Minibinder variants against nucleoid-associated protein YbaB

The target was nucleoid-associated protein YbaB from an unclassified Parcubacteria group organism, possibly a single domain of it.

Target sequence: MGMFDKLKDLKKLKDLDSSLAKERMESELNGIKVIVNGKAEIVEITLNMDLDKEKMEKSVKDCVNDACGKAKMVMARRAAEMSGLNF

Starting binder: SLSPEEIKEEEREIAKEIIEYLKKYRKPLREYLKTLPPGSEEHIKSLRALIKVNKGIKSFRKVAGGGAEEEIKELQKEIEALKALLKKALQ

Backbone model:
Amino acid sequence: MGMFDKLKDLKKLKDLDSSLAKERMESELNGIKVIVNGKAEIVEITLNMDLDKEKMEKSVKDCVNDACGKAKMVMARRAAEMSGLNF
Amino acid sequence: SLSPEEIKEEEREIAKEIIEYLKKYRKPLREYLKTLPPGSEEHIKSLRALIKVNKGIKSFRKVAGGGAEEEIKELQKEIEALKALLKKALQ
């Protein structure tokens, strides 16, 4: 495999990574909302200032874990599509 | 223009980067596979993808060099195990 073929493969993987960054998954609980992208990076957090500290902290944790779980599923489905890539 | 040695070094670096991307997707794909009904269309598709990911890592690991013999043996074992699972799923 020559360098040109390797560069093409690398470009396909970078394009996949970039497309994951454009995906959005969200989770909402107790008025708190968390949005992540397909790379499981947090894009936005919206708080509910009516919650006490303990409930807010738990709700944020639960929303982040749930949203990241959805991102993991998107990541896995895109990886399953890789059966069409030439290696 | 690059010398032959510089071209080979660049090819090794590209191979290392490709391996990093493939390993990034391997873990969530392994986890996803566990959630799928055996023999389902998505299960078979995911098995084929995971085989391809491991074959890709093996191939590029050889290009990247540097004493990767044990890693390559482990990759081959996983590839053969996944092929056996795929064969069973297609029955």

None of these binders was made or tested, and all structures and binding effects are computed predictions.

Variant 1. I18L replaced an isoleucine in the binder's first helix that packed against the target's Lys6, Leu10 and Leu13. Computationally, the variant bound less well than the starting design, which remained the running best. Leu18 kept Lys6 and Leu10 but touched Asp9 instead of Leu13. Leucine branches farther from the backbone, which may have placed its greasy tip awkwardly near the acidic side chain.

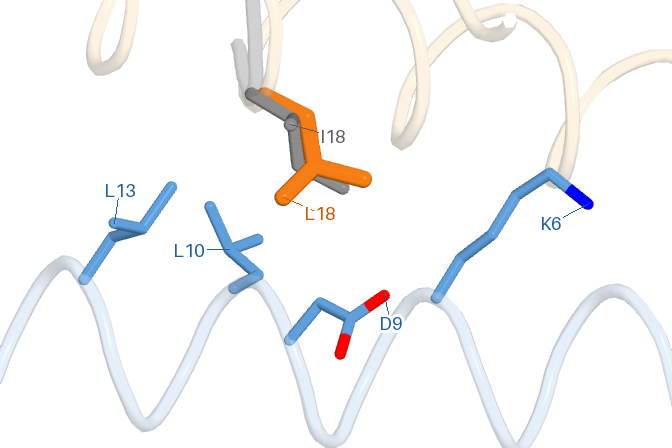
I18L beside target Lys6, Asp9, Leu10 and Leu13, with the old side chain gray, the new one orange and target residues blue. The close-ups each come from a single predicted structure, whose polar contacts are dashed; only those that persist from model to model count as bonds in the text.

Variant 2. L29Q changed a first-helix leucine resting on the target's Ala79 and Ala80. Per the model, binding moved downward, and the replacement was dropped. Gln29 reached only Ala79. Alanine methyl groups offer an amide no hydrogen-bond partner, so this patch probably suited leucine better.

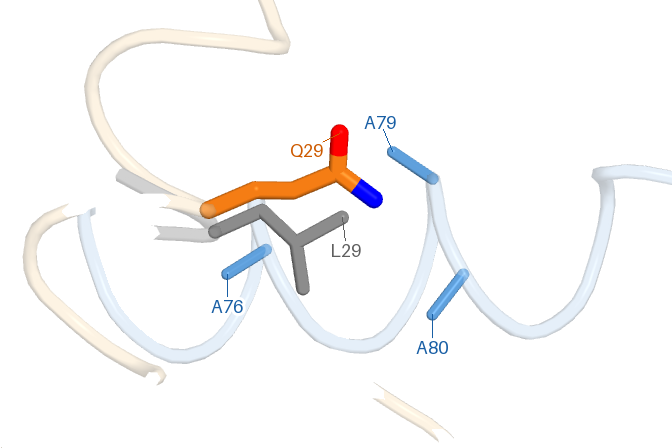
L29Q with target Ala76, Ala79 and Ala80.

Variant 3. K24Q replaced a first-helix lysine that formed a salt bridge with the target's Asp17. The variant showed better predicted binding and became the running best. Gln24 hydrogen-bonded to Asp17 and packed on the target's Met75, so the neutral amide may have served both polar and nonpolar neighbors. Elsewhere, binder Tyr25 lost its hydrogen bond to Asp17 but reached target Ala79, and binder Glu11 gained a salt bridge with target Lys6.

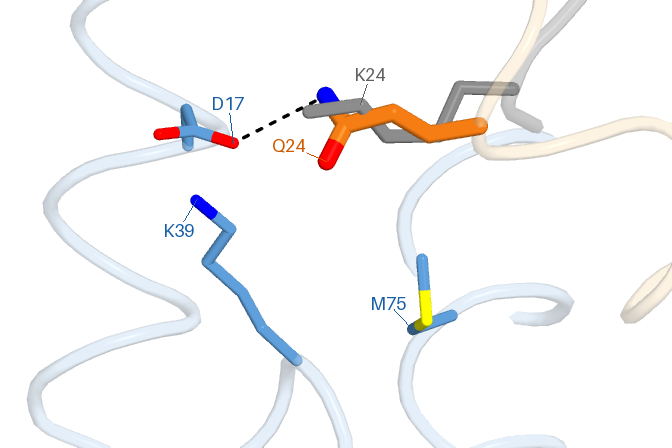
K24Q with target Asp17, Lys39 and Met75.

Variant 4. I18L was tried on the K24Q background, where Ile18 still touched the target's Lys6, Leu10 and Leu13. The modelled complex was much weaker, and isoleucine stayed. Leu18 again traded Leu13 for Asp9, while binder Glu11 lost its salt bridge and binder Phe60 its packing with Lys6. Leucine's shape seemed to unsettle the surroundings of that target lysine.

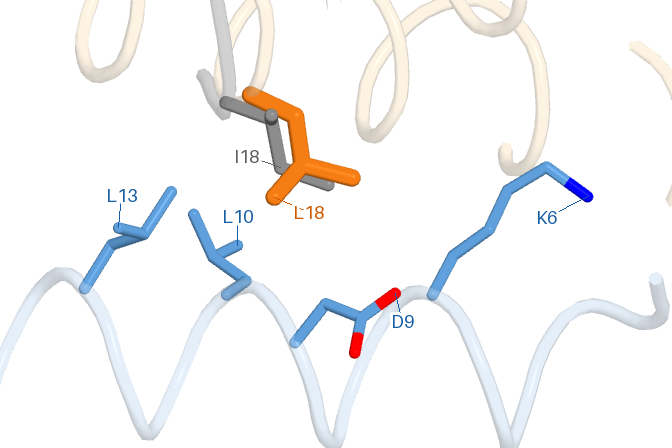
I18L with target Lys6, Asp9, Leu10 and Leu13.

Variant 5. Y21K replaced a first-helix tyrosine lying across the target's Leu10, Leu13, Lys14 and Asp17. The replacement was predicted to make binding far worse and was not kept. Lys21 still touched both leucines and Lys14 and formed a salt bridge with Asp17, but the bridge from binder Glu11 to target Lys6 disappeared. A positive charge beside Lys14 may have cost more than the new pairing returned.

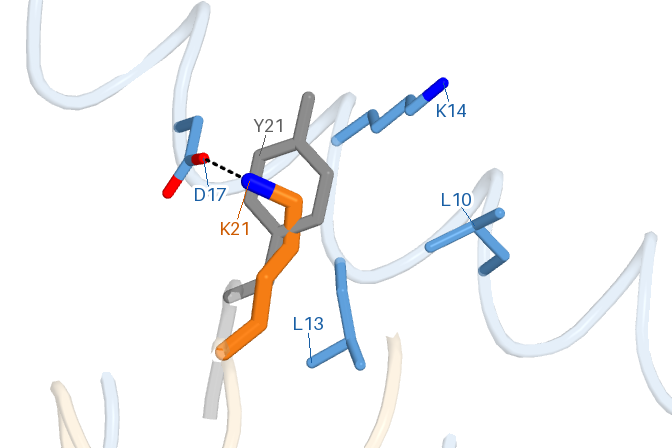
Y21K with target Leu10, Leu13, Lys14 and Asp17.

Variant 6. I18A shortened the binder side chain that contacted the target's Lys6, Leu10 and Leu13. Computationally, it bound comparably to the running best, which kept Ile18. Ala18 only grazed the two leucines. Filling this space was apparently optional, suggesting that leucine had suffered from a poor fit more than from lost packing.

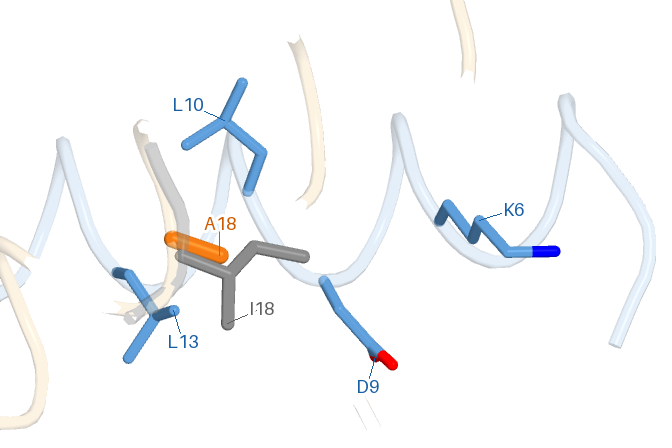
I18A with target Lys6, Asp9, Leu10 and Leu13.

Variant 7. Y21E put an acid in place of the ring spanning the target's Leu10, Leu13, Lys14 and Asp17. Per the model, binding moved neither up nor down, and tyrosine was retained. Glu21 left Leu10 and sat near the like-charged Asp17, but formed a salt bridge with Lys14. That bridge, perhaps helped by a new hydrogen bond from binder Gln24 to target Lys39, may have offset the losses.

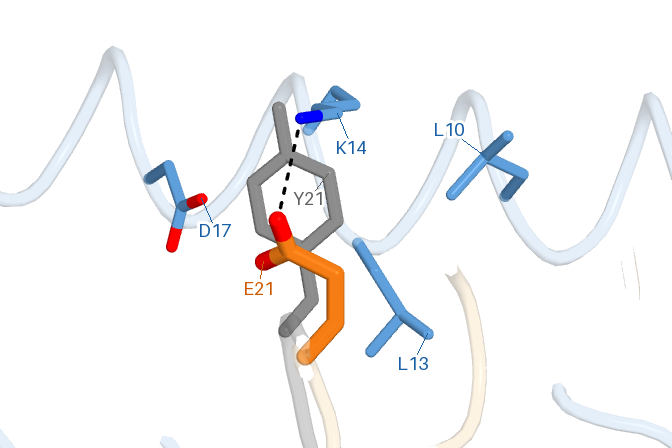
Y21E with target Leu10, Leu13, Lys14 and Asp17.

Variant 8. Y21F removed the hydroxyl from the same binder tyrosine, which packed on the target's Leu10, Leu13, Lys14 and Asp17. The variant showed much poorer predicted binding and was discarded. Phe21 kept all those neighbors, so its own contacts did not explain the drop. Binder Gln24 lost its hydrogen bond to Asp17, and binder Glu11 its salt bridge. An oxygen-bearing tip, shared by tyrosine and glutamate, may suit this charged patch.

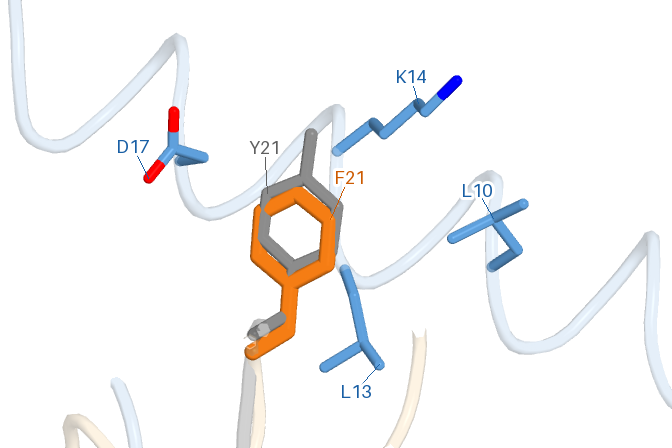
Y21F with target Leu10, Leu13, Lys14 and Asp17.

Variant 9. E11K reversed the charge of a first-helix glutamate that packed on the target's Met3 and Lys6, hydrogen-bonded to the Met3 backbone and formed a salt bridge with Lys6. The predicted complex was far weaker, so Glu11 stayed. Lys11 retained only the Met3 packing, probably because an amine could neither accept the hydrogen bond nor pair with another lysine.

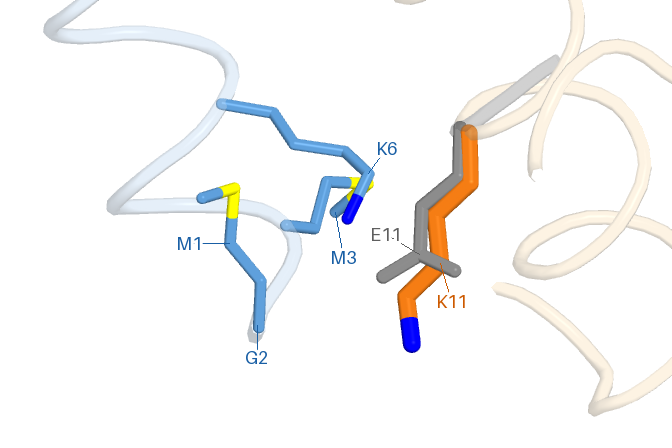
E11K with target Met1, Gly2, Met3 and Lys6.

Variant 10. P28E replaced a first-helix proline nestled against the target's Lys72 and Met75. The model had it binding much worse, and it was set aside. Glu28 touched only Met75 and made no salt bridge with Lys72. Binder Gln24 lost its hydrogen bond to target Asp17, and binder Tyr25 left target Leu20. Proline may have shaped the helix to position these neighbors.

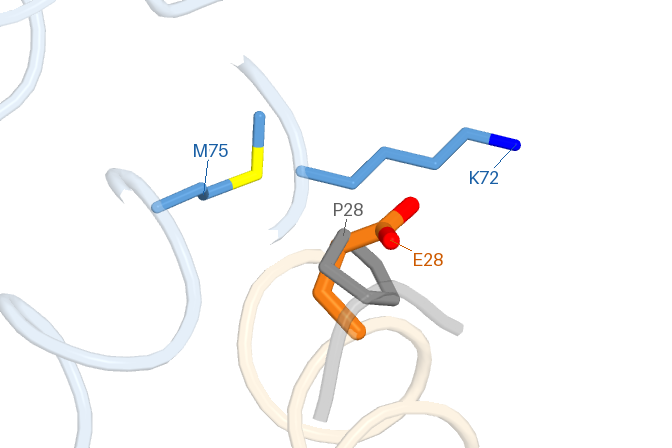
P28E with target Lys72 and Met75.

Variant 11. E11G removed the binder side chain that engaged the target's Met3 and Lys6. Computationally, this variant compared very unfavorably with the running best and was dropped. Gly11 scarcely reached Lys6. Since both lysine and glycine fared badly, the acid's polar contacts probably mattered, although glycine may also have loosened the helix.

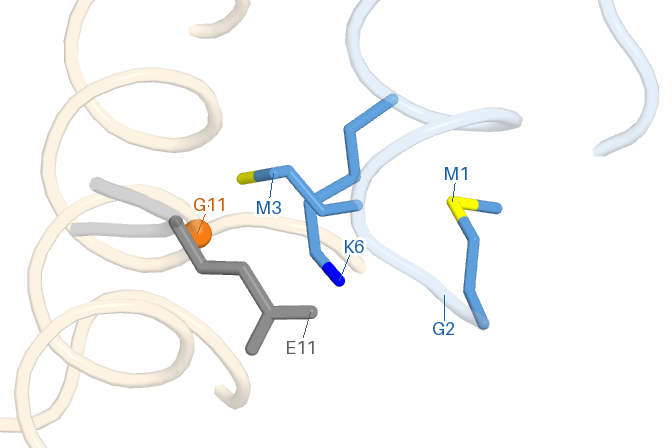
E11G with target Met1, Gly2, Met3 and Lys6.

Variant 12. S59E changed a serine in the binder's second helix that had no consistent target contact. Per the model, binding moved upward, and the design with K24Q and S59E became the running best. Glu59 made no lasting contact either, though binder Lys52 shifted a hydrogen bond from the backbone of target Leu85 to that of Phe87. The contacts left the gain largely unexplained; glutamate may have stabilized the helix or complemented the target's lysines from a distance.

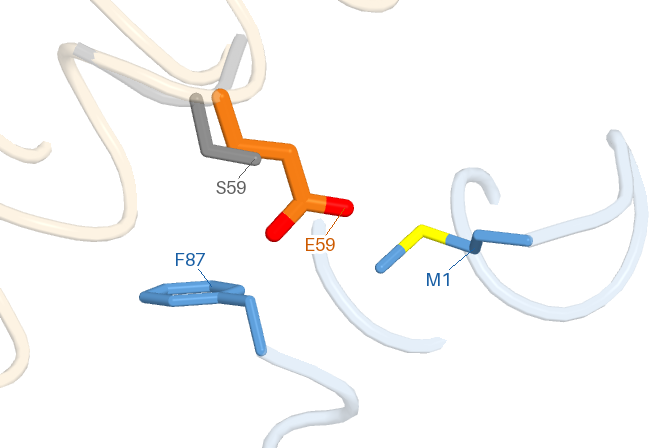
S59E with target Met1 and Phe87.

Variant 13. L22M replaced a first-helix leucine packed against the target's Leu13 and Phe87. The variant showed far poorer computed binding, and leucine stayed. Met22 touched the same residues, but binder Lys52 lost its hydrogen bond to Phe87 and binder Gln24 left target Met75. Flexible methionine may have supported the target's tail less firmly.

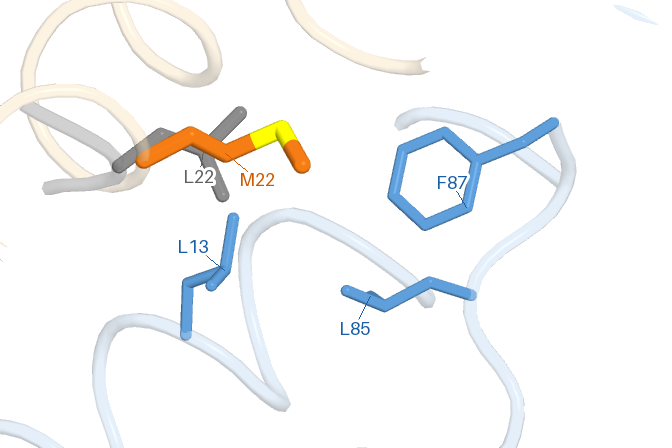
L22M with target Leu13, Leu85 and Phe87.

Variant 14. Y32D replaced a first-helix tyrosine covering the target's Met73, Ala76 and Arg77. With aspartate introduced, the modelled complex was much weaker, and the replacement was not carried forward. Asp32 reached only Ala76 and formed no salt bridge with Arg77. The short, charged side chain probably left exposed a surface that the ring had buried.

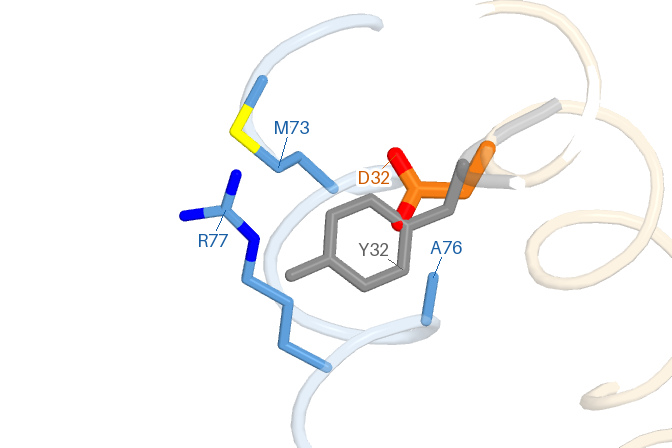
Y32D with target Met73, Ala76 and Arg77.

Variant 15. E10D shortened a first-helix glutamate that leaned on the target's Met3. It was predicted to make binding worse, so Glu10 remained. Asp10 hardly touched Met3. With the charge unchanged, shorter reach or aspartate's weaker helix preference was the likely cause.

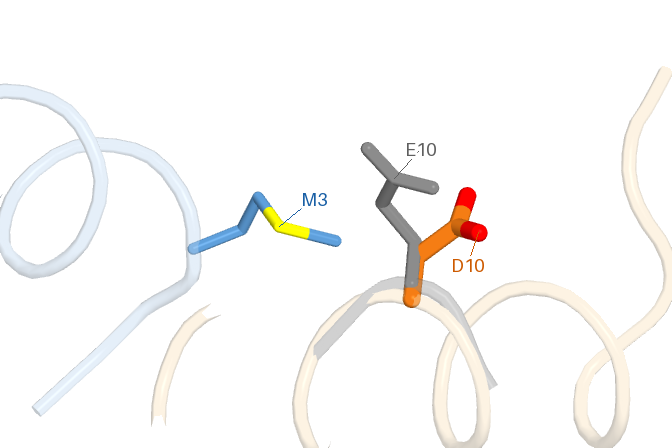
E10D with target Met3.

Variant 16. Y21K was tried with both retained replacements present, Tyr21 still lying on the target's Leu10, Leu13, Lys14 and Asp17. Computationally, it bound far less well than the running best and was dropped. Lys21 touched the leucines and paired with Asp17 but no longer contacted Lys14, while binder Gln24 lost both Asp17 and target Met75. Repulsion from Lys14 and competition for Asp17 were plausible causes.

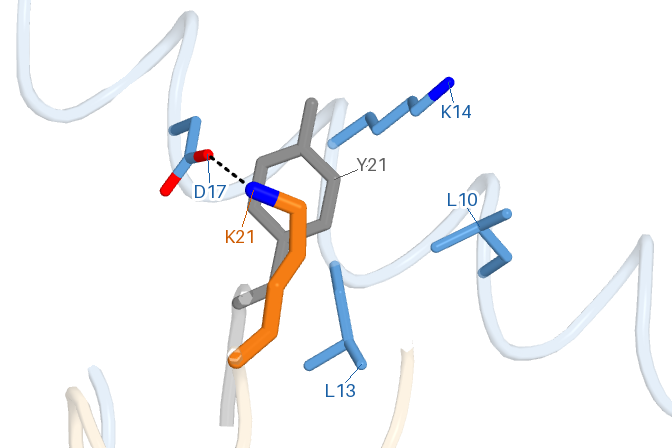
Y21K with target Leu10, Leu13, Lys14 and Asp17.

Variant 17. E17L replaced a first-helix glutamate that packed on the target's Leu10 and formed a salt bridge with its Lys14. Per the model, binding fell sharply, and glutamate stayed. Leu17 kept only Leu10, and the bridge from binder Glu11 to target Lys6 also vanished. Hydrophobic contact apparently could not substitute for charge pairing here.

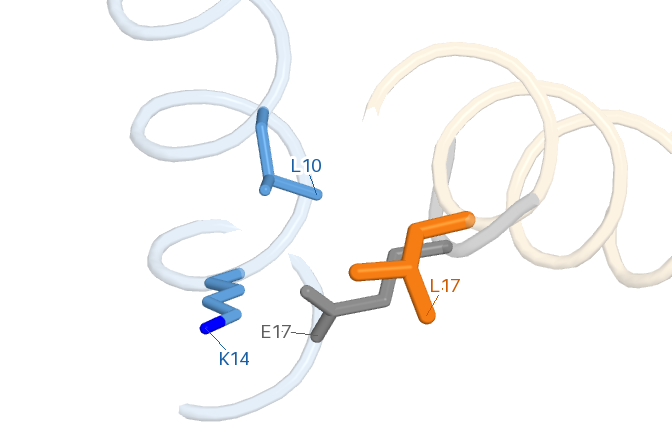
E17L with target Leu10 and Lys14.

Variant 18. I14E replaced a first-helix isoleucine seated among the target's Met3, Lys6, Leu7 and Leu10. The variant showed much poorer predicted binding and was discarded. The model found no reliable binding arrangement, so new contacts could not be assigned. Burying a charge in this mostly hydrophobic site was probably too costly.

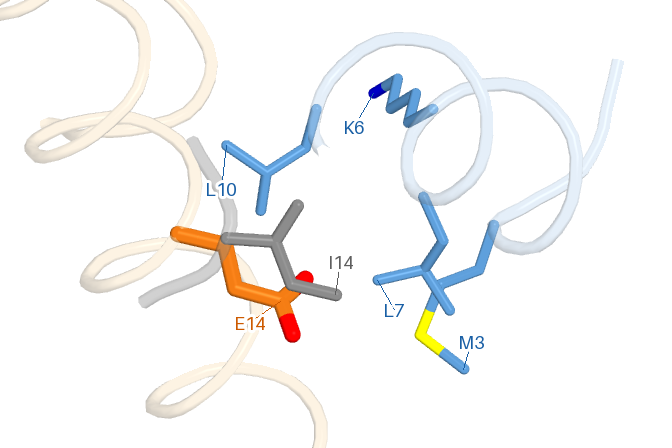
I14E with target Met3, Lys6, Leu7 and Leu10.

Variant 19. E10Y put an aromatic ring in place of the binder glutamate touching the target's Met3. The predicted complex was essentially no different, and Glu10 was retained. Tyr10 also packed on Met3, suggesting that reach mattered more than charge here.

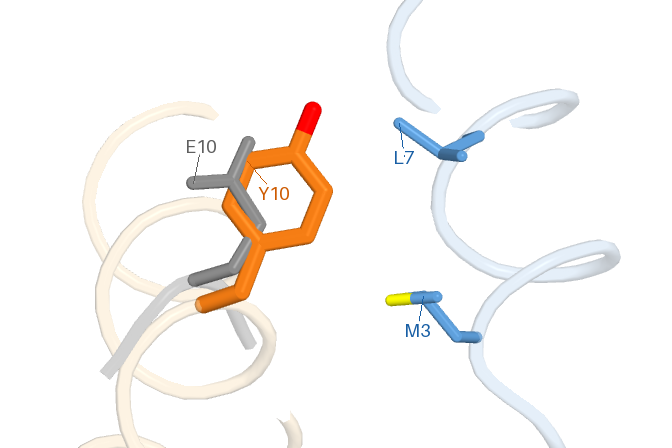
E10Y with target Met3 and Leu7.

The best design overall was variant 12, carrying K24Q and S59E. It was predicted to bind far better than the starting design, with a confidently modelled interface.

Final binder: SLSPEEIKEEEREIAKEIIEYLKQYRKPLREYLKTLPPGSEEHIKSLRALIKVNKGIKEFRKVAGGGAEEEIKELQKEIEALKALLKKALQ

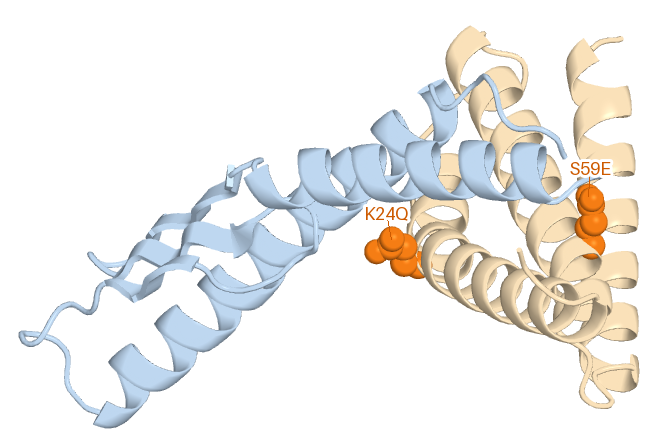
The final complex, with the target pale blue, the binder pale orange and the side chains changed by K24Q and S59E as orange spheres.

Against this target, the predictions favored a first helix combining fitted nonpolar side chains with well-placed acids. Binder Ile14, Leu22, Pro28, Leu29 and Tyr32 supplied packing, from the target's Met3 and Leu10 through Phe87 to the stretch between Lys72 and Ala80. Binder Glu11 and Glu17 paired with the target's Lys6 and Lys14. Elsewhere on the binder, the model preferred glutamine at 24, beside target Asp17 and Met75, and glutamate at 59, outside direct contact. Position 21 accepted tyrosine or glutamate, 18 isoleucine or alanine, and 10 glutamate or tyrosine.

The predictions argued against acids at binder positions 14, 28 and 32, glutamine at 29, lysine at 21, and removing the acids at 11 and 17. Even the conservative replacements I18L, Y21F, L22M and E10D lowered predicted binding, so side-chain shape and polar detail appeared to matter alongside general chemical class.